Minibinder variants against a putative nickel-responsive regulator

The target was a putative nickel-responsive regulator from Pseudomonadota.

Target sequence: MATSKPSTALVSRISVSLAPKLLDELDQMVVSRGFASRSHALSEMVSTGLAEHQRQLGEEVMVGNITLHYDRTVPGLQRQLADLQFHYIDEVISSLHVQLSHQQVMEVILVQGQAQRLQHIADEMATRRGVIVGRLQLLAAIMPPTQLPVAAEQAAPRRAPDRAAAPTQLASRPKR

Starting binder sequence: DNYSPEAVAEYEAALAEFYAELAPAESLDEVTEIHIRFILRARRILGEGPGSKRRFFYFFRWNQ

Predicted complex (target, then binder):
Amino acid sequence: MATSKPSTALVSRISVSLAPKLLDELDQMVVSRGFASRSHALSEMVSTGLAEHQRQLGEEVMVGNITLHYDRTVPGLQRQLADLQFHYIDEVISSLHVQLSHQQVMEVILVQGQAQRLQHIADEMATRRGVIVGRLQLLAAIMPPTQLPVAAEQAAPRRAPDRAAAPTQLASRPKR
Amino acid sequence: DNYSPEAVAEYEAALAEFYAELAPAESLDEVTEIHIRFILRARRILGEGPGSKRRFFYFFRWNQ
Repeated sequence: MATSKPSTALVSRISVSLAPKLLDELDQMVVSRGFASRSHALSEMVSTGLAEHQRQLGEEVMVGNITLHYDRTVPGLQRQLADLQFHYIDEVISSLHVQLSHQQVMEVILVQGQAQRLQHIADEMATRRGVIVGRLQLLAAIMPPTQLPVAAEQAAPRRAPDRAAAPTQLASRPKR
Repeated sequence: DNYSPEAVAEYEAALAEFYAELAPAESLDEVTEIHIRFILRARRILGEGPGSKRRFFYFFRWNQ
């Protein structure tokens, strides 16, 4: 995209529509802060906003999957991994425990949180003695940071079942 | 304080489908995909968003 005018420099031209009140505020800022033009002010604002956006990506809540492959006969290992999942209850959404042949287990752990925190959790699990494979796969951003889980709430009626091992945490859902 | 009867029924149907999909799965990558898809579906059925404190734990024995 080419600029319309003065520039023989390598810039691109864009068109934007602003509400009249917002345009008035922009023009006031151009004057009060000494920008050379609307374009100059917008360019700086876009640059600043993109830098902040990139910073927030490091704080963005992500969904990820931690896959653990391990030997269940290693003493204490299953307990250690379960304790880690409970310690990180704010990030661990769901765990599927898959029993394999030869006394091996694959655990598929769905997690949510900031990417670096999820990587730390995955590393803590993967480095336990007896874990054959441990890896994190980041899937997607779920929500803006303001939607992060808050402290636990509510009474739960009862825990349930054996085979599915889905805890009746369904009853822990907050009431209005 | 609890989910509606309709949501519970839909969740239980989804859970049954989840185990039905797991049973013939042929790779651990497939198991992973089935798990993720089910959890996203379950959260939608139950109205759980990213701020939810609801956690899910499931067991599956992979028959050889």

All structures and effects on binding described here were predicted computationally, and none was measured at the bench.

1. F57S ranked about level with the starting design, which remained the template, the best design so far and the base for each new change. In the binder's strand, F57 had packed against target S95, whereas serine only grazed it. The pose shifted: binder Y58 gained contact with target T168, while binder V31 left target M106 and binder R55 lost hydrogen bonds to the target backbone. The ring appeared dispensable.

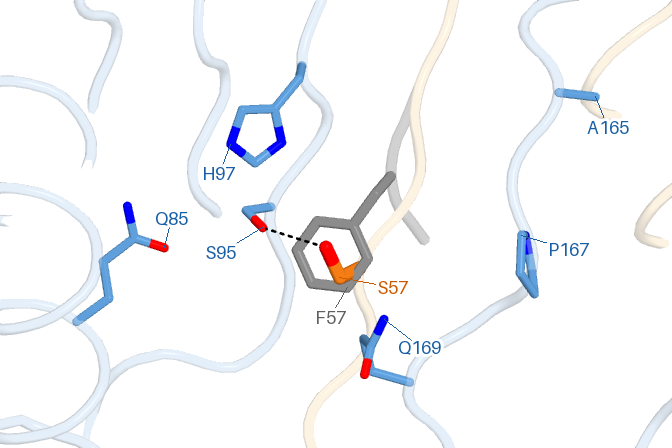
F57S, with the old side chain gray, the new one orange and target residues, including S95, H97 and Q169, blue. Each close-up shows one of several predicted models, with close polar atoms joined by dashes; the text follows the consensus of the predictions, so the two can differ.

2. W62T lowered predicted affinity. Just beyond the binder's strand, tryptophan had rested on target V98 and L100 and made a backbone hydrogen bond with target Q99. The variant could not be placed reliably, perhaps because threonine was too small and polar to cover that hydrophobic patch.

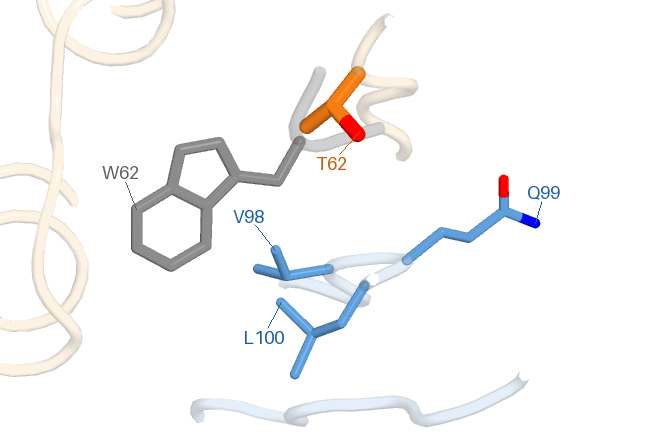
W62T, overlaid on the template pose beside target V98, Q99 and L100.

3. The I39L variant ranked lower than the template. From the binder's second helix, isoleucine had packed against target S94 and L110; with leucine, the binding pose was uncertain. The two residues are similar in size and hydrophobicity, which suggested that the position of the branch mattered.

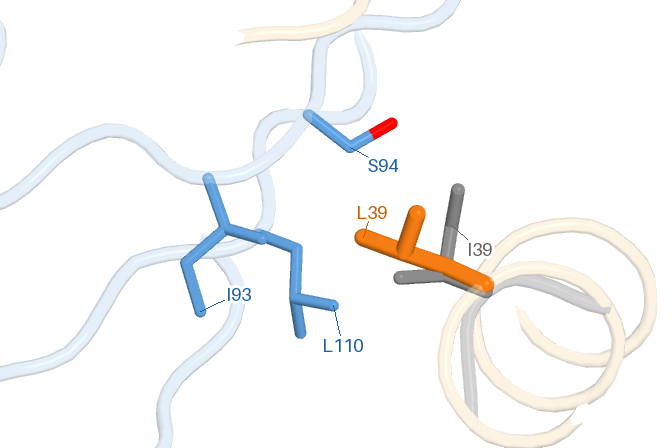
I39L on the template pose, near target I93, S94 and L110.

4. With F56R+Y58R, predicted affinity was lower. These binder strand residues had paired with the target backbone, F56 with I93 and S95, and Y58 with S95 and H97. No dependable pose emerged. Replacing aromatic rings with flexible, charged chains may have unsettled the strand, though this variant could not apportion the loss.

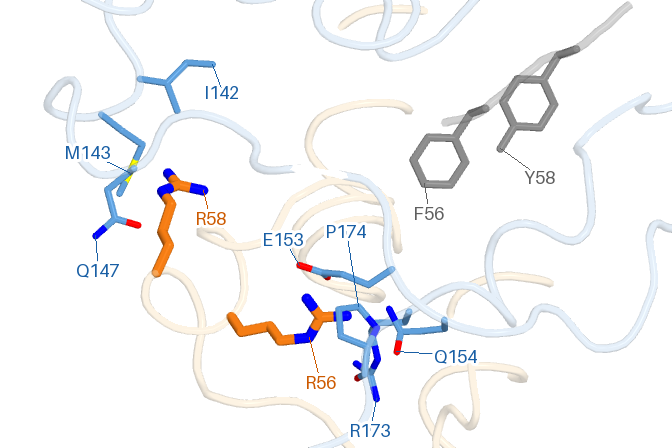
F56R+Y58R on the template pose, with target residues including I142, M143, E153 and R173.

5. F60L ranked lower. Binder F60 had formed backbone hydrogen bonds with target H97 and Q99, and the variant's placement was unreliable. Leucine could in principle make the same bonds, so the contacts did not explain the loss.

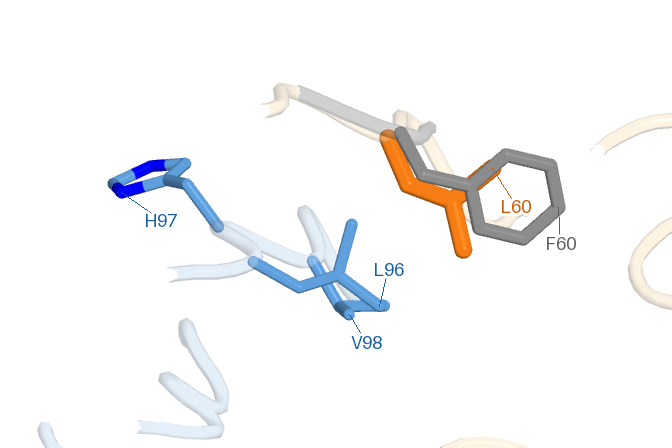
F60L, overlaid on the template pose next to target L96, H97 and V98.

6. Predicted affinity was lower for F56V. Besides its backbone pairing, binder F56 had packed against target S94. Valine generally suits a strand, yet it gave no trustworthy pose. It may have surrendered the ring's packing without offering anything in return.

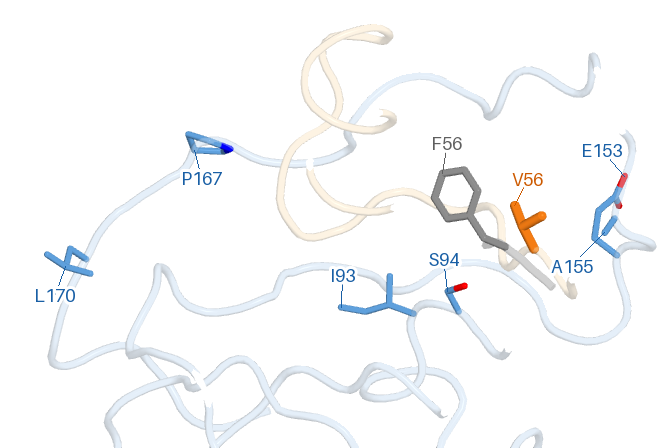
F56V, with target residues including I93, S94 and L170.

7. I39Y ranked lower than the template. The variant had no well-defined pose to compare with isoleucine's fit against target S94 and L110. Tyrosine may have been too bulky or polar there; together with the leucine result, this pointed to a site selective for shape.

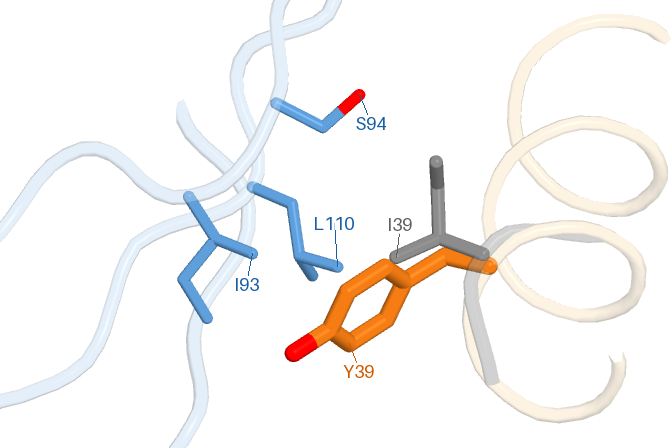
I39Y on the template pose, beside target I93, S94 and L110.

8. R55L+Y58N gave lower predicted affinity. In the loop before the binder's strand, R55 had hydrogen-bonded to the backbone of target I89, D90 and V92, which a leucine side chain cannot do. Asparagine also favors strands less than tyrosine and might have weakened pairing with target S95 and H97. The pose was uncertain, and either change could have been responsible.

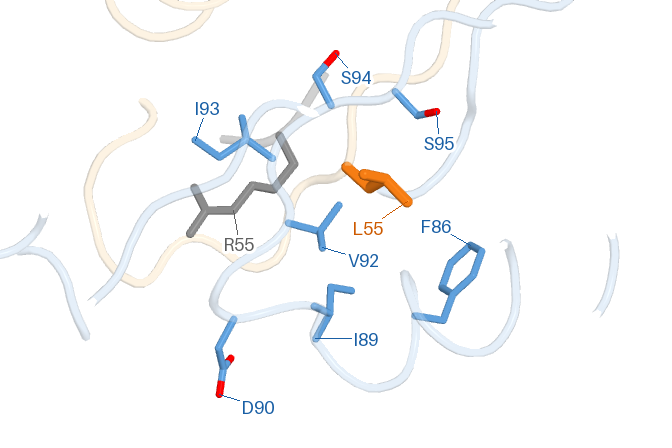
The R55L change, with target residues including I89, D90, V92 and I93.

9. F56T left predicted affinity about the same and was not carried forward. Threonine kept the backbone bonds to target I93, S94 and S95, and traded the ring's packing on S94 for a side-chain hydrogen bond. In the shifted pose, binder R55 and W62 lost packing on target I89 and V98, respectively. Because similarly shaped valine had ranked lower, the hydroxyl plausibly compensated for the missing ring.

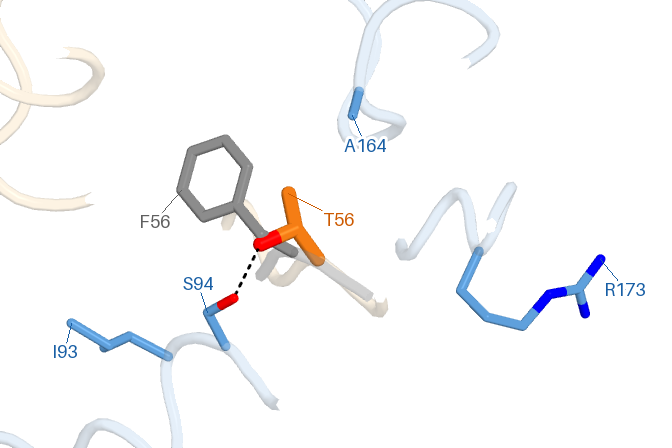
F56T near target I93 and S94, with the earlier binder overlaid on the new pose.

10. Y3L+V31W ranked lower. Near the binder's N-terminus, Y3 had touched target L170, while V31 in the second helix had packed against target M106. The variant could not be positioned with confidence. Tryptophan may have crowded the helix interface, but its effect could not be separated from the loss of tyrosine.

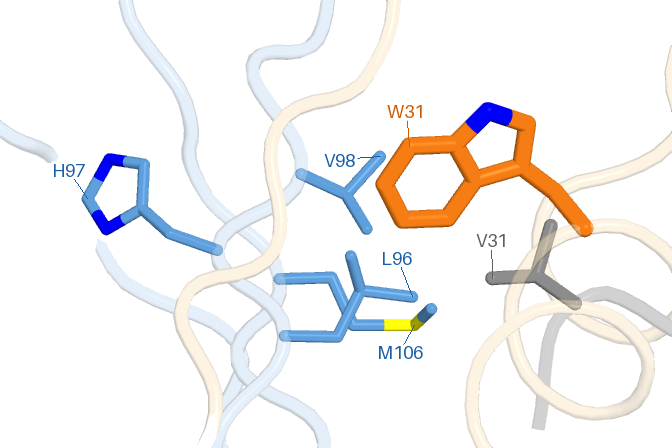
The V31W change on the template pose, near target L96, H97, V98 and M106.

11. With R61D, predicted affinity was higher, and the variant became the template. At the end of the binder's strand, arginine had packed against and hydrogen-bonded to target Q99. Aspartate scarcely reached that residue, and the pose shifted. Losing contact did not explain the gain, although the shorter chain or reversed charge may have let the strand settle more favorably.

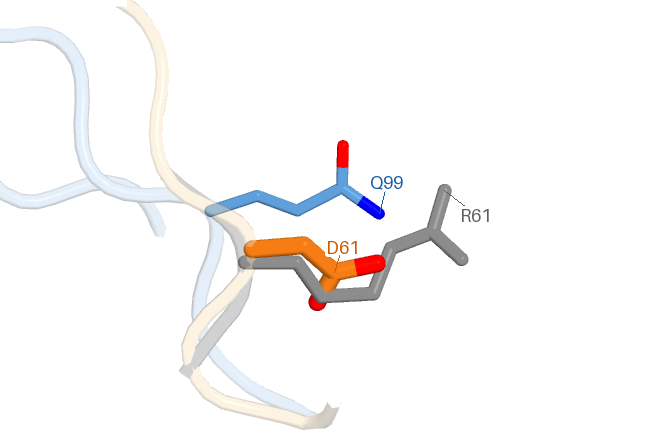
R61D beside target Q99, with the earlier binder overlaid on the new pose.

12. L15K+F57Y ranked higher than the R61D template, and both changes were kept. Position 15, in the binder's first helix, made no persistent target contact as leucine or lysine. Binder Y57 packed against target S95 as phenylalanine had, and a shift in pose brought binder L22 against target L96. That packing may have helped, but neither change could be credited alone.

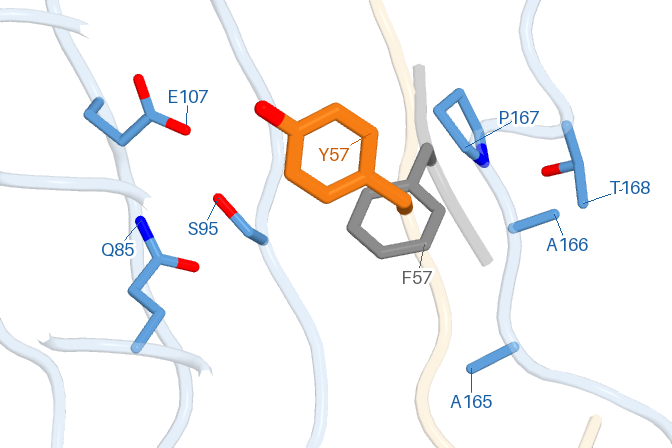
The F57Y change, with target residues including Q85, S95 and E107.

13. L40F gave higher predicted affinity and joined the template. Leucine, in the binder's second helix, had made no lasting contact with the target. Phenylalanine reached target V63 as the pose adjusted, so the larger ring probably helped by extending the helix's hydrophobic contact surface.

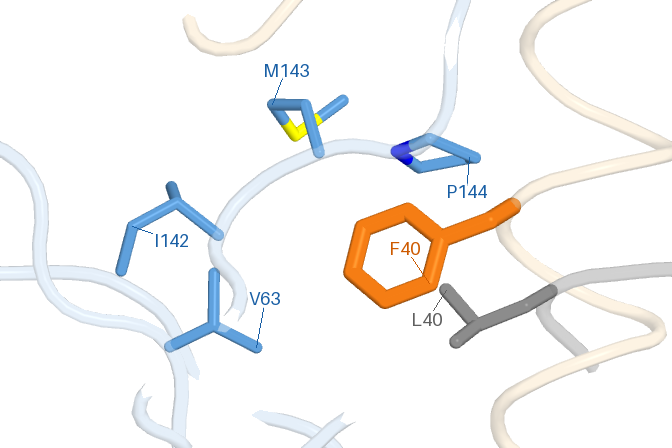
L40F, with target V63, I142, M143 and P144.

14. D29E made little difference to the ranking, so the template kept aspartate. Binder D29, early in the second helix, had formed a salt bridge with target R135 in the starting design but only brushed it in the current template. Glutamate found no steady partner in the shifted pose, suggesting that this position now contributed little.

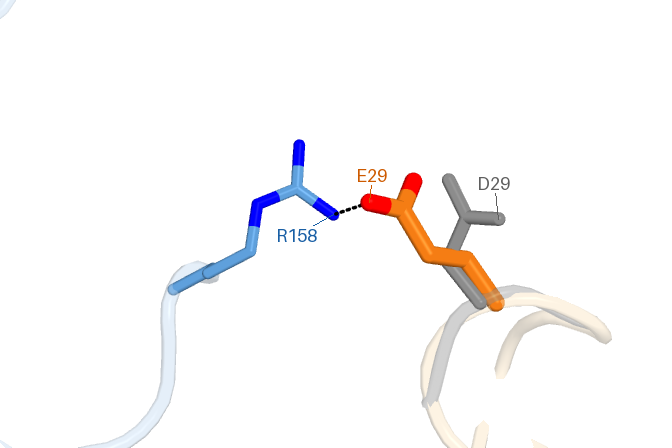
D29E with target R158, the earlier binder overlaid on the new pose.

15. Y58R ranked far lower than the template. Binder Y58 had paired with the backbone of target S95 and H97, whereas the arginine's backbone bonded to target S94 and S95. Further along, the pairing slipped by two residues: binder F60 now met target S95, and binder W62 met target H97. Binder H35, R43 and R55 also lost packing on target V108, I93 and I89, respectively. Tyrosine therefore seemed to help hold the strand in register, consistent with the lower ranks of both paired changes that had removed it.

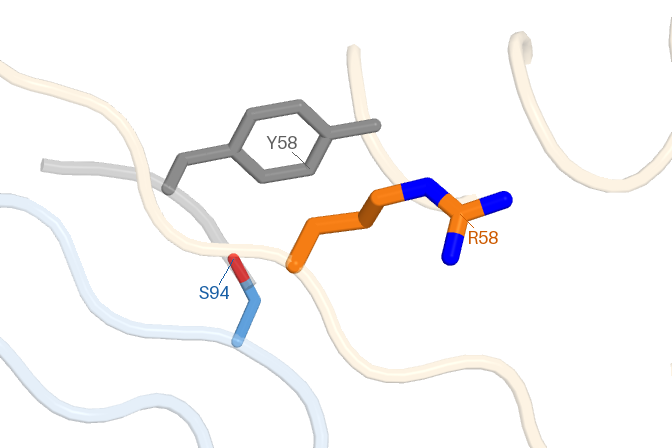
Y58R near target S94, with the earlier binder overlaid on the new pose.

16. Predicted affinity was far lower with H35V. From the binder's second helix, histidine had hydrogen-bonded to target S94 and packed against target S94, S95, L96 and V108. The variant yielded no reliable pose, probably because valine offered neither the polar group nor the reach of the ring.

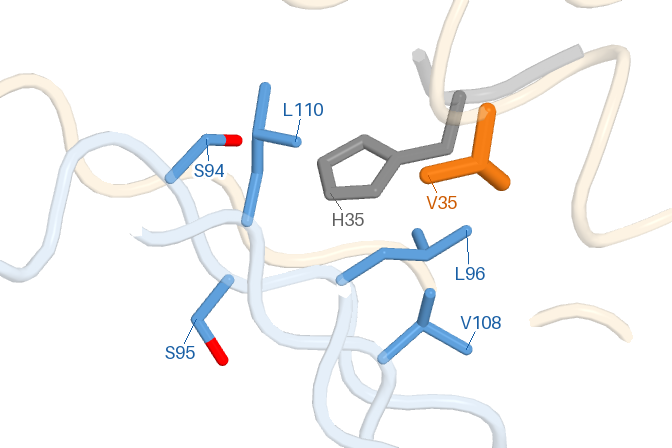
H35V on the template pose, beside target S94, S95, L96, V108 and L110.

The best design was variant 13, which carried L15K+L40F+F57Y+R61D. It ranked far higher than the starting design, and its interface was predicted with confidence.

Final binder sequence: DNYSPEAVAEYEAAKAEFYAELAPAESLDEVTEIHIRFIFRARRILGEGPGSKRRFYYFFDWNQ

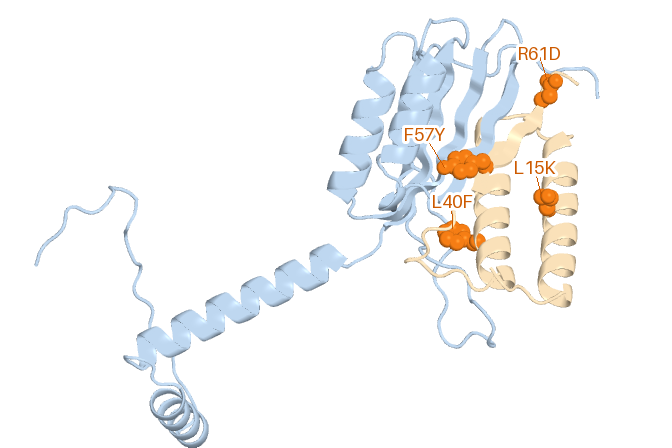
The whole final complex, with the target pale blue, the binder pale orange and side chains that differ from the start as orange spheres.

The predictions favored a binder that paired a strand with the target's I93 to Q99 backbone and packed a helix against the adjoining sheet. Binder positions 56, 58, 60 and 62 carried the pairing, and their side chains mattered even where the contacts ran through the backbone. Aromatic Y58, F60 and W62 were preferred to every replacement tried, while position 56 accepted phenylalanine or a threonine that hydrogen-bonded to target S94.

On the binder's helix, the predictions favored H35 for combined hydrogen bonding and packing, I39 against target S94 and L110, and F40 reaching target V63. Elsewhere on the binder, aspartate was preferred to arginine at 61, positions 29 and 57 tolerated the changes tried, and K15 and Y57 were supported only as a pair. The changes most clearly to avoid were Y58R and H35V, followed by smaller residues at 60 or 62, valine at 56, and leucine or tyrosine at 39. Replacing binder R55 or enlarging binder V31 was disfavored too, though each was tested only alongside another change.